# Mutating a nanobody against a SiaC family protein

The target is a SiaC family regulatory phosphoprotein domain-containing protein from Cytophagales.

Target sequence: MNSLYIDKETYTPFIHFNTTNNHFQISGESSSEDSNNFYNPVLTWLDNYLANDRRSIKFDIYISYYNTHSSQVVFQILDKMNSHAMKQHVSVDVNWHVGILDVDMKEDGEDFKEDFTALKFNILETQEA

Starting nanobody, numbered sequentially rather than by an antibody scheme: QVQLQESGGGLVQPGGSLRLSCSASGSILYVRSFGWYRQALGKQRELVANIRRSGRIKYIDSVKGRFTISRDNAKNMVYLQMNSLKPEDTAVYFCNANPFGATSGGRREDYWGQGTQVTVSS

In silico complex, binder last:
């Protein structure tokens, strides 16, 4: 299956789901008012990938800001990954990268970690970029 | 959006019990936590109890052992069972929901119900 690659834009993040090494990445801000149009192809791609692949996944998430709708999509992505790890008995490592001063994103990551217990979910604090 | 509606308040004698209910509707799947807050006349609104999506619960010290927060996901309800009520528990009680991410307009803001009065009096 071909990798998914989407360049960062002003209101939408960089996305690279690399099927060569199974390293998945989302990076940047997600503030588009048209979040459904941006994310629906991503969710469709992910459903097809998870149906056909059983390899371990490393998922790096560097979201500095997301609006309410984007946060619902991130929840859905993590829920799909959690179900995949549980049902297919594969390792899914999720790295949730937050700036050291970003209390809100750290709390969201902690809540996701508590929700998605089949994931190896790590909250990684980084120096300001 | 999340809409919250409280019920179950009323007048009760000291030592009595009440059960508050909060009906939640809208995008409730994506709420980090639900909570109960209270505001007595002339006081600031204060947390009473909080329940996370994981089921983790937190109470303020003055209600521990007397109050129990619970959640029924099938009915989209959050409850506060209040036992051994005291006059100092008299307040308007508000249901609260805390979402992931920012709200409309790019700022993170909680959702609140309109409140239900609890009065503990002889």
């Amino acid at each position: 299956m071909n990798s998914l690659y989407i360049d960062k834009e002003t209101y939408t993040p960089f996305i690279h789901f690399n099927t060569t090494n199974n390293h998945f990445q989302i990076s940047g801000e997600s503030s588009s008012e048209d979040s459904n149009n941006f994310y629906n192809p991503v969710l469709t791609w992910l459903d097809n990938y998870l149906a056909n692949d059983r390899r371990s996944i490393k998922f790096d998430i560097y979201i500095s800001y997301y609006n309410t709708h984007s946060s619902q999509v991130v929840f859905q992505i993590l829920d799909k990954m959690n179900s995949h790890a549980m049902k297919q008995h594969v390792s899914v490592d999720v790295n949730w990268h937050v700036g050291i001063l970003d209390v809100d994103m750290k709390e969201d990551g902690e809540d996701f970690k508590e929700d998605f217990t089949a994931l190896k979910f790590n909250i990684l604090e980084t120096q300001e970029a | 959006q999340v809409q919250l509606q409280e019920s179950g308040g009323g007048l009760v004698q000291p030592g009595g019990s009440l059960r508050l209910s909060c009906s939640a509707s809208g995008s409730i799947l994506y709420v980090r936590s639900f909570g109960w807050y209270r505001q007595a006349l002339g006081k600031q609104r204060e947390l009473v109890a909080n329940i996370r999506r994981s089921g983790r619960i937190k109470y303020i010290d003055s209600v521990k052992g007397r109050f129990t927060i619970s959640r029924d996901n099938a009915k989209n309800m959050v409850y506060l069972q209040m036992n051994s009520l005291k006059p100092e528990d008299t307040a308007v009680y508000f249901c609260n929901a805390n979402p992931f991410g920012a709200t409309s307009g790019g700022r993170r803001e909680d959702y609140w119900g309109q409140g239900t009065q609890v009065t503990v009096s002889s």

All structures and outcomes here come from computational prediction, not measurement, and real binding may differ.

## p.Leu29Lys, p.Phe34Met, p.Ser54Ala and p.Ala102Leu

With the starting nanobody as the baseline, what happens when CDR1 receives p.Leu29Lys and p.Phe34Met, CDR2 p.Ser54Ala, and CDR3 p.Ala102Leu?

Predicted affinity is higher, and this candidate becomes the baseline. Binder Leu102 keeps alanine's contacts with target Tyr65 and Tyr66 and reaches Asp104, though a backbone hydrogen bond to Thr68 is lost. Binder Ala54 trades serine's hydrogen bond to target Glu114 for a backbone bond to Asp115. Binder Lys29 rests against target Phe75 as leucine did, while position 34 still has no lasting contact. Binder Pro99 also gains contact with target Thr68, and binder Arg108 a salt bridge to Glu107. A closer CDR3 fit may contribute, but no single mutation can be credited.

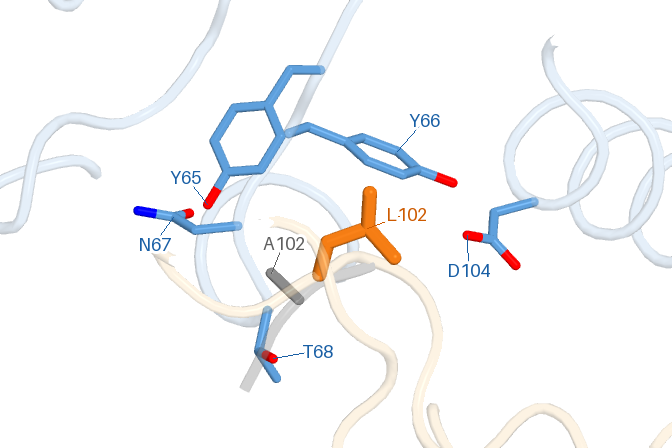
The p.Ala102Leu site near target Tyr65, Tyr66 and Asp104, with the old side chain in gray, the new one in orange and target residues in blue. These views use one predicted model apiece and draw its polar contacts as dashes; the description keeps to bonds found in a majority of the models.

## p.Tyr30Phe

Does removing a hydroxyl from CDR1 with p.Tyr30Phe make a difference?

Predicted affinity is essentially unchanged, and the baseline keeps Tyr30. Either ring lies against Gln72, Phe75 and Gln76 on a target helix, suggesting that the aromatic surface matters more than the hydroxyl. Some contacts elsewhere lapse without evident cost.

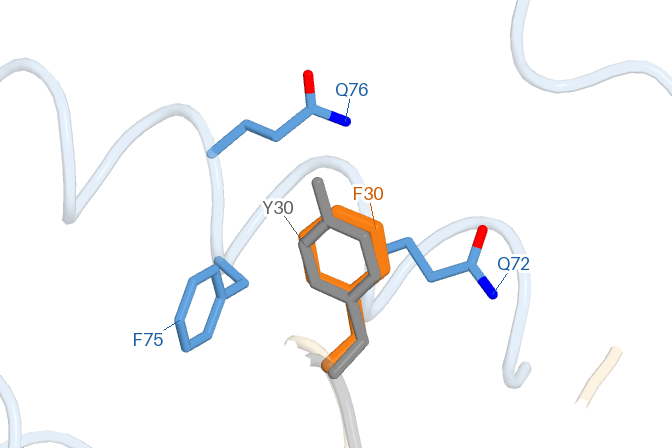
Binder p.Tyr30Phe beside target Gln72, Phe75 and Gln76.

## p.Arg32Tyr, p.Phe100Leu, p.Leu102Ile and p.Arg108Trp

How does the complex respond to p.Arg32Tyr in CDR1 together with p.Phe100Leu, p.Leu102Ile and p.Arg108Trp in CDR3?

The combination is predicted to destabilize it severely and is dropped. The nanobody cannot be placed reliably, so its new contacts are unknown. In the baseline, Arg32 forms salt bridges with target Glu107 and Asp111, Arg108 with target Asp104, Glu107 and Asp108, and Phe100 nestles against target Asp108, Asp111 and Phe112. Removing positive charges and an aromatic ring from this acidic helix plausibly explains the loss, though the effects cannot be separated.

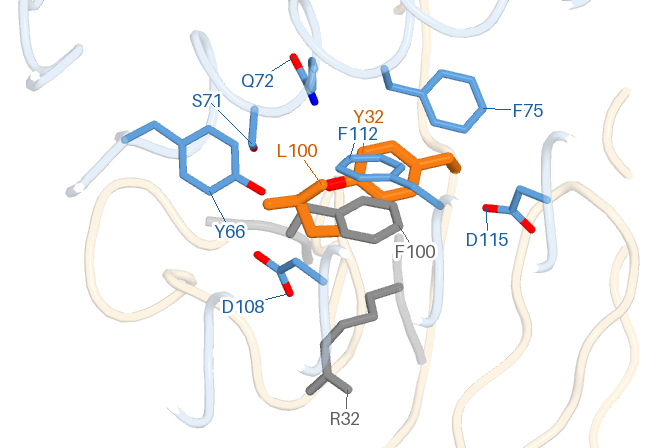
Binder p.Phe100Leu and p.Arg32Tyr, with target residues including Phe75, Asp108 and Phe112.

## p.Phe100Tyr

What follows when p.Phe100Tyr adds a hydroxyl to this CDR3 ring?

The mutation is predicted to impair binding, so Phe100 stays. Tyrosine preserves the contacts with target Ser71, Asp108, Asp111 and Phe112, touches Phe75 and hydrogen bonds to Asp115, while binder Ala54 loses its packing against that aspartate. These contacts do not readily explain the decline. Perhaps the new bond does not repay the cost of taking a hydroxyl out of water.

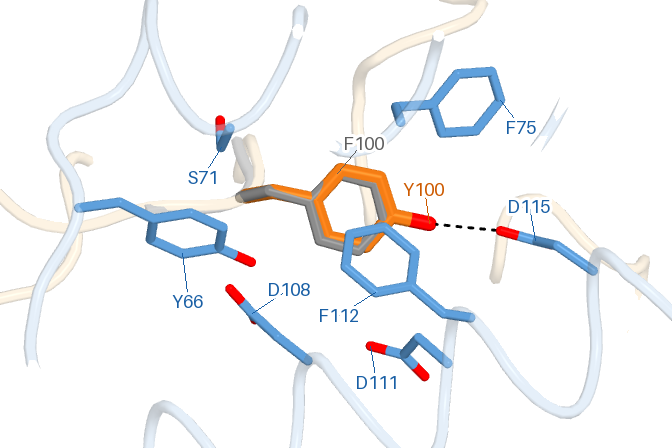
Binder p.Phe100Tyr among target Phe75, Asp111, Phe112 and Asp115.

## p.Arg53Met, p.Pro99Ser, p.Leu102Met and p.Thr103Trp

How does a candidate fare with p.Arg53Met in CDR2 and p.Pro99Ser, p.Leu102Met and p.Thr103Trp in CDR3?

Its predicted affinity is far lower, and the baseline stands. No dependable arrangement of the complex emerges. Beforehand, binder Arg53 meets target Phe75 and Asp115, Pro99 touches target Thr68, and the backbone at Leu102 and Thr103 bonds to the target loop around Tyr65. Losing a rigid proline and adding a bulky tryptophan could disturb that pairing, but any of the mutations might be responsible.

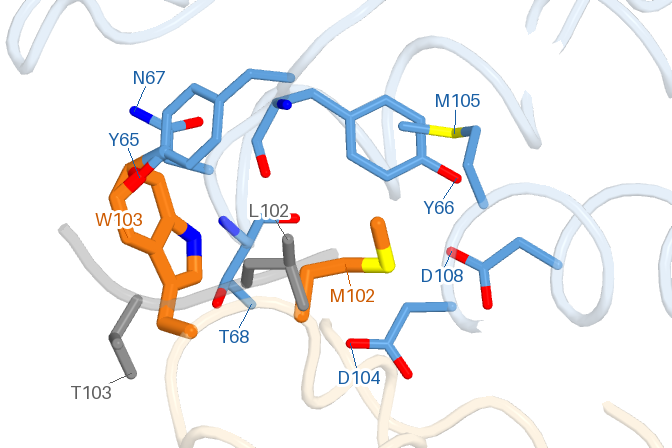
Binder p.Leu102Met and p.Thr103Trp near target Tyr65, Tyr66 and Asp104.

## p.Arg56Gly

What is the effect of removing a CDR2 side chain through p.Arg56Gly?

It is predicted to destabilize the complex and is not kept. Arginine forms salt bridges with target Asp111 and Glu114, whereas glycine makes no persistent contact. Binder Arg52 picks up Glu114, but the binder's Arg32, Ala54 and Pro99 each lose some packing. With changes so widespread, the cause may be glycine's flexibility as much as the missing charge.

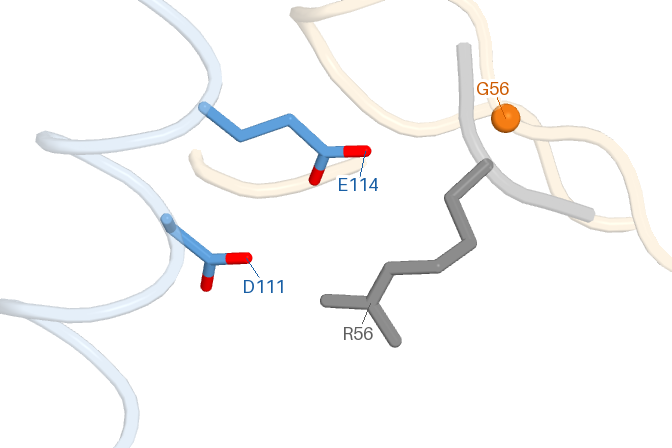
Binder p.Arg56Gly opposite target Asp111 and Glu114.

## p.Arg32Lys and p.Arg52Gln

What comes of pairing p.Arg32Lys, which preserves a CDR1 charge, with p.Arg52Gln, which removes one from CDR2?

Predicted affinity is lower, so both arginines remain. Binder Lys32 retains the salt bridges to target Glu107 and Asp111 and adds Asp108. Binder Gln52, however, only grazes Asp111, with which arginine formed a salt bridge, and binder Arg56 loses its bridge there too. Weaker charge pairing around this aspartate is a likely cause, although neither mutation is tested alone.

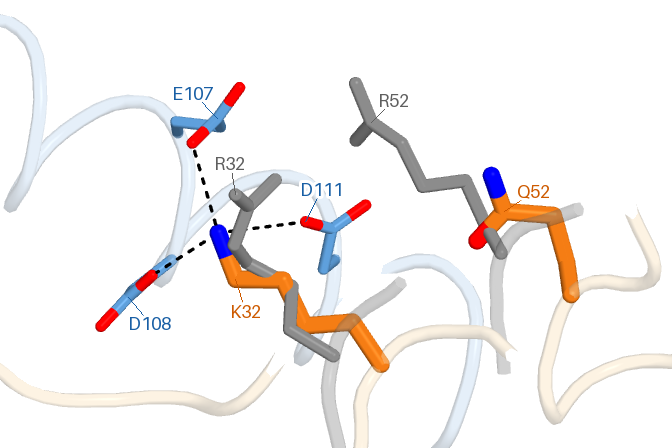
Binder p.Arg32Lys and p.Arg52Gln with target Glu107, Asp108 and Asp111.

## p.Arg53Ser and p.Thr103Asp

Where does the prediction go with p.Arg53Ser in CDR2 and p.Thr103Asp in CDR3?

The pair is predicted to improve binding, and both enter the baseline. Binder Ser53 hydrogen bonds to target Asp115, replacing arginine's salt bridge and giving up its contact with Phe75. Binder Asp103 keeps threonine's backbone bond to target Tyr65, and binder Lys29 gains a salt bridge to target Asp79. That bridge may help, but each mutation's share is unknown. Even against an acidic surface, not every arginine appears necessary.

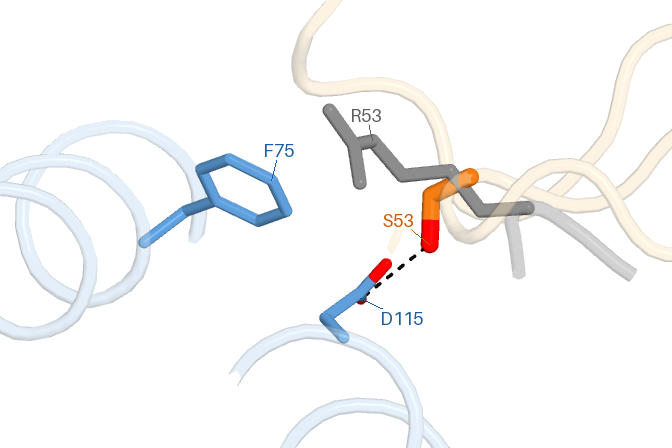
Binder p.Arg53Ser next to target Phe75 and Asp115.

## p.Gly101Ser

What does a small side chain do in CDR3 when introduced by p.Gly101Ser?

It is predicted to impair binding greatly, and glycine is retained. The backbone of binder Gly101 hydrogen bonds to target Asp108. Serine bonds to Glu107 instead, and the nanobody shifts. The binder's Tyr30 and Val31 find new contacts, but its Ala54 loses hold of target Asp115. The original fit probably needs the space or backbone angles that glycine allows.

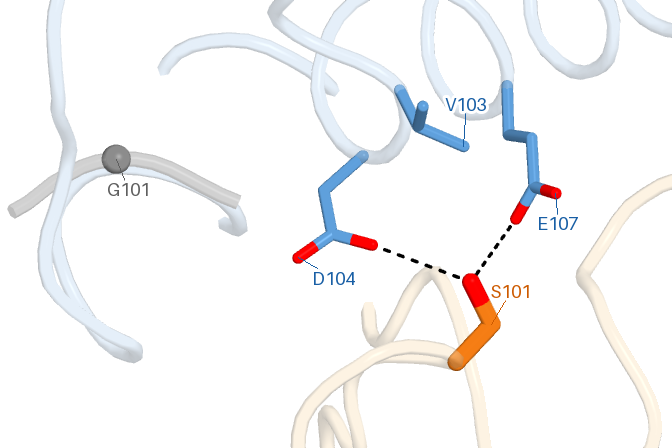
Binder p.Gly101Ser near target Val103, Asp104 and Glu107, with the old binder superimposed on the new pose.

## p.Arg32Tyr and p.Arg52Val

How do an aromatic ring from p.Arg32Tyr and a branched side chain from p.Arg52Val perform in CDR1 and CDR2?

Predicted affinity is much lower, and neither mutation is adopted. Both baseline arginines form salt bridges with target Asp111, which tyrosine and valine cannot do. The candidate's position is too uncertain for contacts to be read, but leaving that aspartate without these partners is a reasonable explanation.

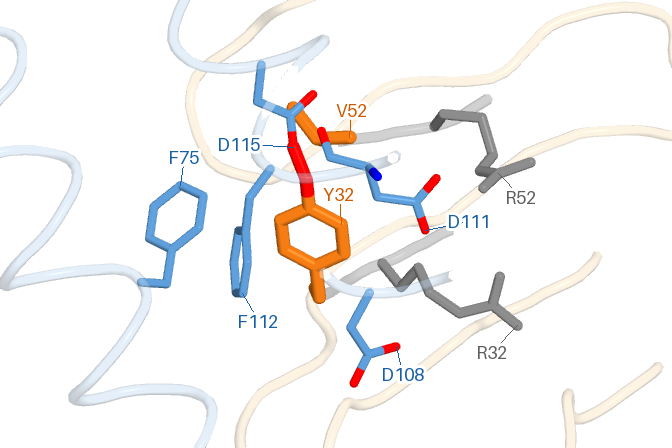
Binder p.Arg32Tyr and p.Arg52Val, with target residues including Asp108, Asp111 and Asp115.

## p.Ala54Pro

What happens when p.Ala54Pro constrains the CDR2 backbone?

The mutation is predicted to destabilize the complex strongly, so Ala54 stays. Alanine sits against target Glu114 and Asp115 and makes a backbone hydrogen bond to the latter. Proline maintains no contact, and neighboring Ser53 also loses its bond to Asp115, although binder Arg52 gains a salt bridge there. Proline has no amide hydrogen to donate and restricts loop shape, either of which could account for the loss.

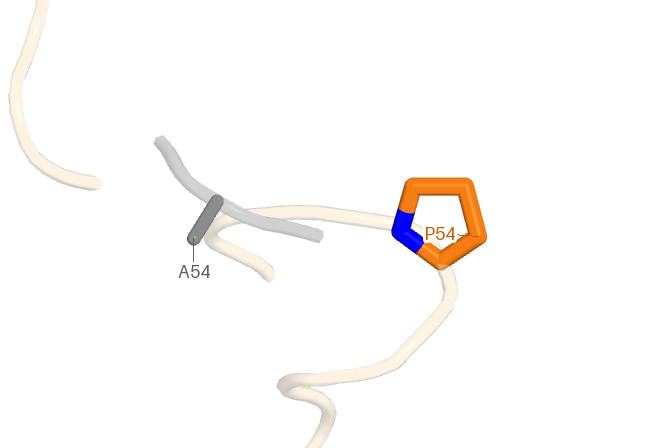
The p.Ala54Pro site, with the old binder overlaid on the new pose and no target residue near enough to draw.

## p.Tyr30Trp and p.Arg32Leu

What results from making CDR1 more hydrophobic with p.Tyr30Trp and p.Arg32Leu?

Together they are predicted to impair binding sharply, leaving the baseline as it is. Binder Tyr30 normally lies along target Gln72, Phe75 and Gln76, while binder Arg32 pairs with Asp111. The candidate yields no trustworthy binding geometry. Tryptophan may crowd the helix, and leucine cannot complement an acid. Every candidate that replaces Arg32 has lost ground, though always with other mutations present.

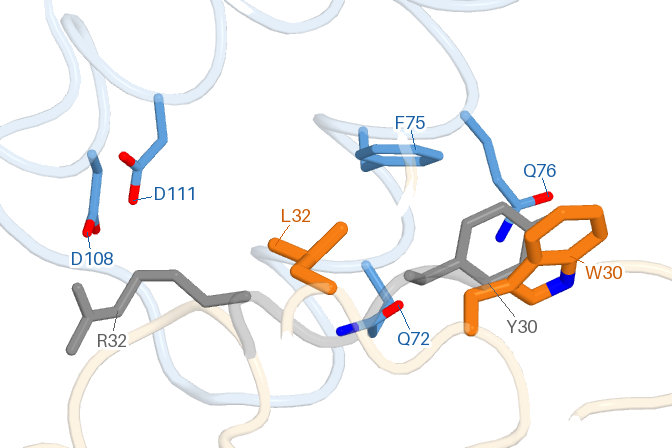
Binder p.Tyr30Trp and p.Arg32Leu alongside target Gln72, Phe75, Gln76, Asp108 and Asp111.

## p.Glu109Val

How does exchanging an acid for a nonpolar residue, through p.Glu109Val in CDR3, affect the complex?

The exchange is predicted to stabilize it, and Val109 joins the baseline. Glutamate's hydrogen bond to target Thr68 gives way to packing against the same residue. Valine may suit threonine's methyl group, and removing a negative charge may ease repulsion from the acidic target. The gain comes even though binder Arg32 loses its salt bridge to Asp111.

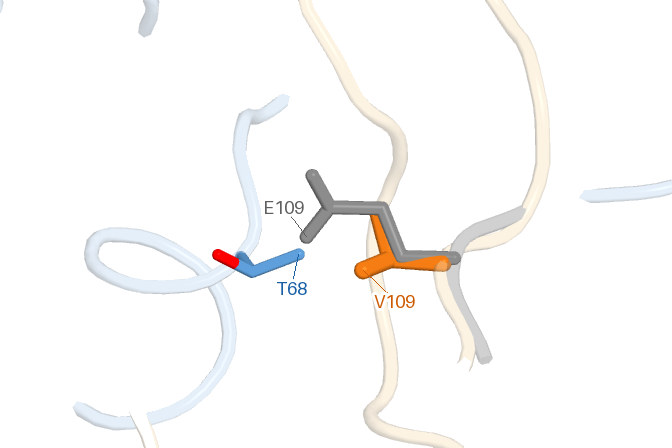
Binder p.Glu109Val beside target Thr68.

## p.Ser33Ile

Does a larger, branched side chain from p.Ser33Ile in CDR1 change anything?

Predicted affinity is higher, and the mutation is carried forward. Neither serine nor isoleucine makes sustained contact with the target, so direct contacts offer no explanation. Adjacent binder Arg32 gains a salt bridge to target Asp108, which suggests that isoleucine helps position its neighbor or supports the loop from within.

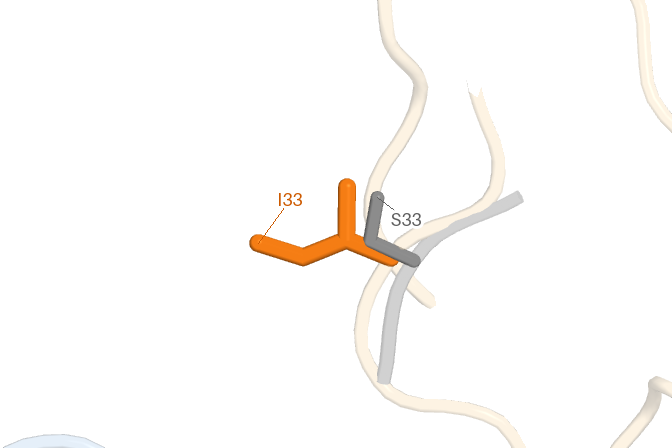
The p.Ser33Ile site, where no target residue lies close enough to be shown.

## p.Arg56Asn

What does p.Arg56Asn, a shorter and neutral side chain in CDR2, do to the prediction?

Predicted affinity stays about level, and the baseline keeps Arg56. The salt bridges to target Asp111 and Glu114 disappear, leaving only a faint contact with Glu114. They therefore seem dispensable here. The earlier decline with glycine may reflect a looser backbone, although the baseline has also changed since then.

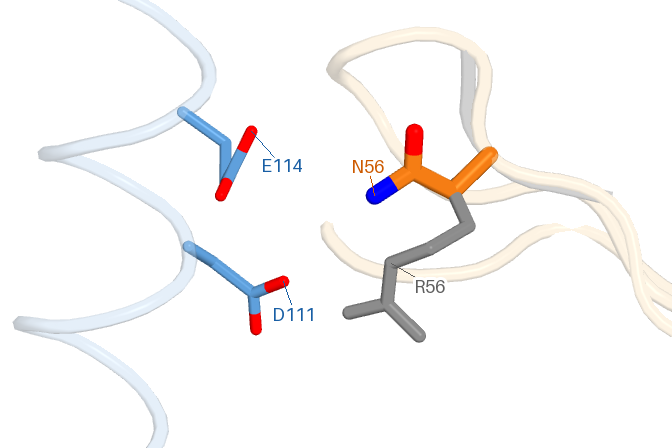
Binder p.Arg56Asn with target Asp111 and Glu114.

## p.Gly101Ser with Ile33 and Val109

How does p.Gly101Ser behave now that the baseline carries Ile33 and Val109?

It is again predicted to destabilize the complex severely and is discarded. The backbone bond to target Asp108 is lost as serine touches target Asn67 and hydrogen bonds to Thr68, from which binder Val109 disengages. Serine finds different partners in the two candidates but forfeits Asp108 in both, supporting the inference that glycine's geometry matters.

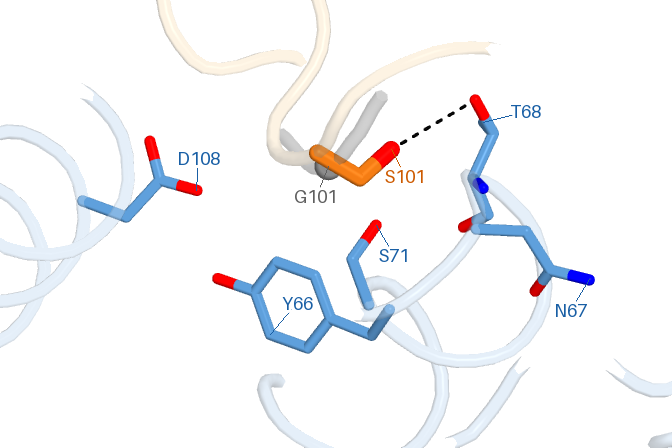
Binder p.Gly101Ser among target Asn67, Thr68 and Asp108.

## p.Phe100Tyr with Ile33, Ser53, Asp103 and Val109

What does p.Phe100Tyr do on this updated baseline?

Predicted affinity hardly moves, and Phe100 is retained. Both rings contact target Phe75, Asp108, Asp111 and Phe112, and both residues make a backbone bond to Ser71. Tyrosine again adds a hydrogen bond to Asp115 without benefit, consistent with a cost of shedding water that cancels or outweighs the bond, depending on the surroundings.

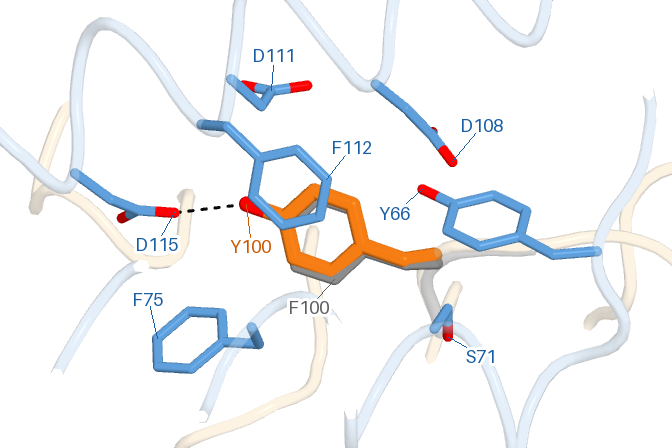
Binder p.Phe100Tyr surrounded by target Ser71, Phe75, Phe112 and Asp115.

## The resulting nanobody

The best design overall is the baseline established by p.Ser33Ile. It also carries p.Leu29Lys, p.Phe34Met, p.Arg53Ser, p.Ser54Ala, p.Ala102Leu, p.Thr103Asp and p.Glu109Val. Its predicted affinity is far higher than that of the starting nanobody, and its interface is modelled with confidence.

Final sequence: QVQLQESGGGLVQPGGSLRLSCSASGSIKYVRIMGWYRQALGKQRELVANIRSAGRIKYIDSVKGRFTISRDNAKNMVYLQMNSLKPEDTAVYFCNANPFGLDSGGRRVDYWGQGTQVTVSS

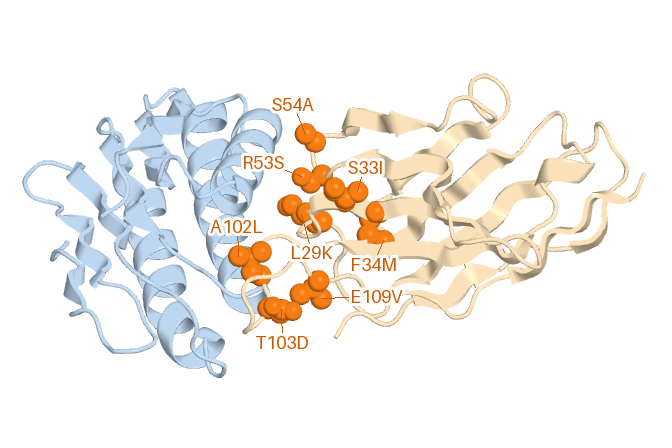
The whole final complex, with the target in pale blue, the binder in pale orange and side chains that differ from the start as orange spheres.

## What this target wants from a binder

The predictions favor well-placed positive charge facing the target's acidic helix. Binder Arg32, Arg52 and Arg108 together engage target Asp104, Glu107, Asp108 and Asp111, though the evidence for their importance comes from combined mutations. Charge seems optional at binder position 56, and a small polar serine serves at 53.

The favored binder also has aromatic rings at positions 30 and 100: tyrosine or phenylalanine against target Gln72, Phe75 and Gln76, and phenylalanine beside target Phe75 and Phe112. Binder Lys29 combines packing on Phe75 with a salt bridge to Asp79, while the nonpolar Pro99 and Val109 cover target Thr68. Binder Ile33 appears to help indirectly.

Backbone hydrogen bonds complete the modelled interface, linking binder Ala54 to target Asp115, Gly101 to target Asp108, and Leu102 and Asp103 to the target's Tyr65–Tyr66 loop. The predictions argue against proline at binder position 54, glycine at 56, serine at 101 and replacing the central arginines together. They also give no reason to add a hydroxyl at 100, where an extra hydrogen bond brings no gain in predicted affinity.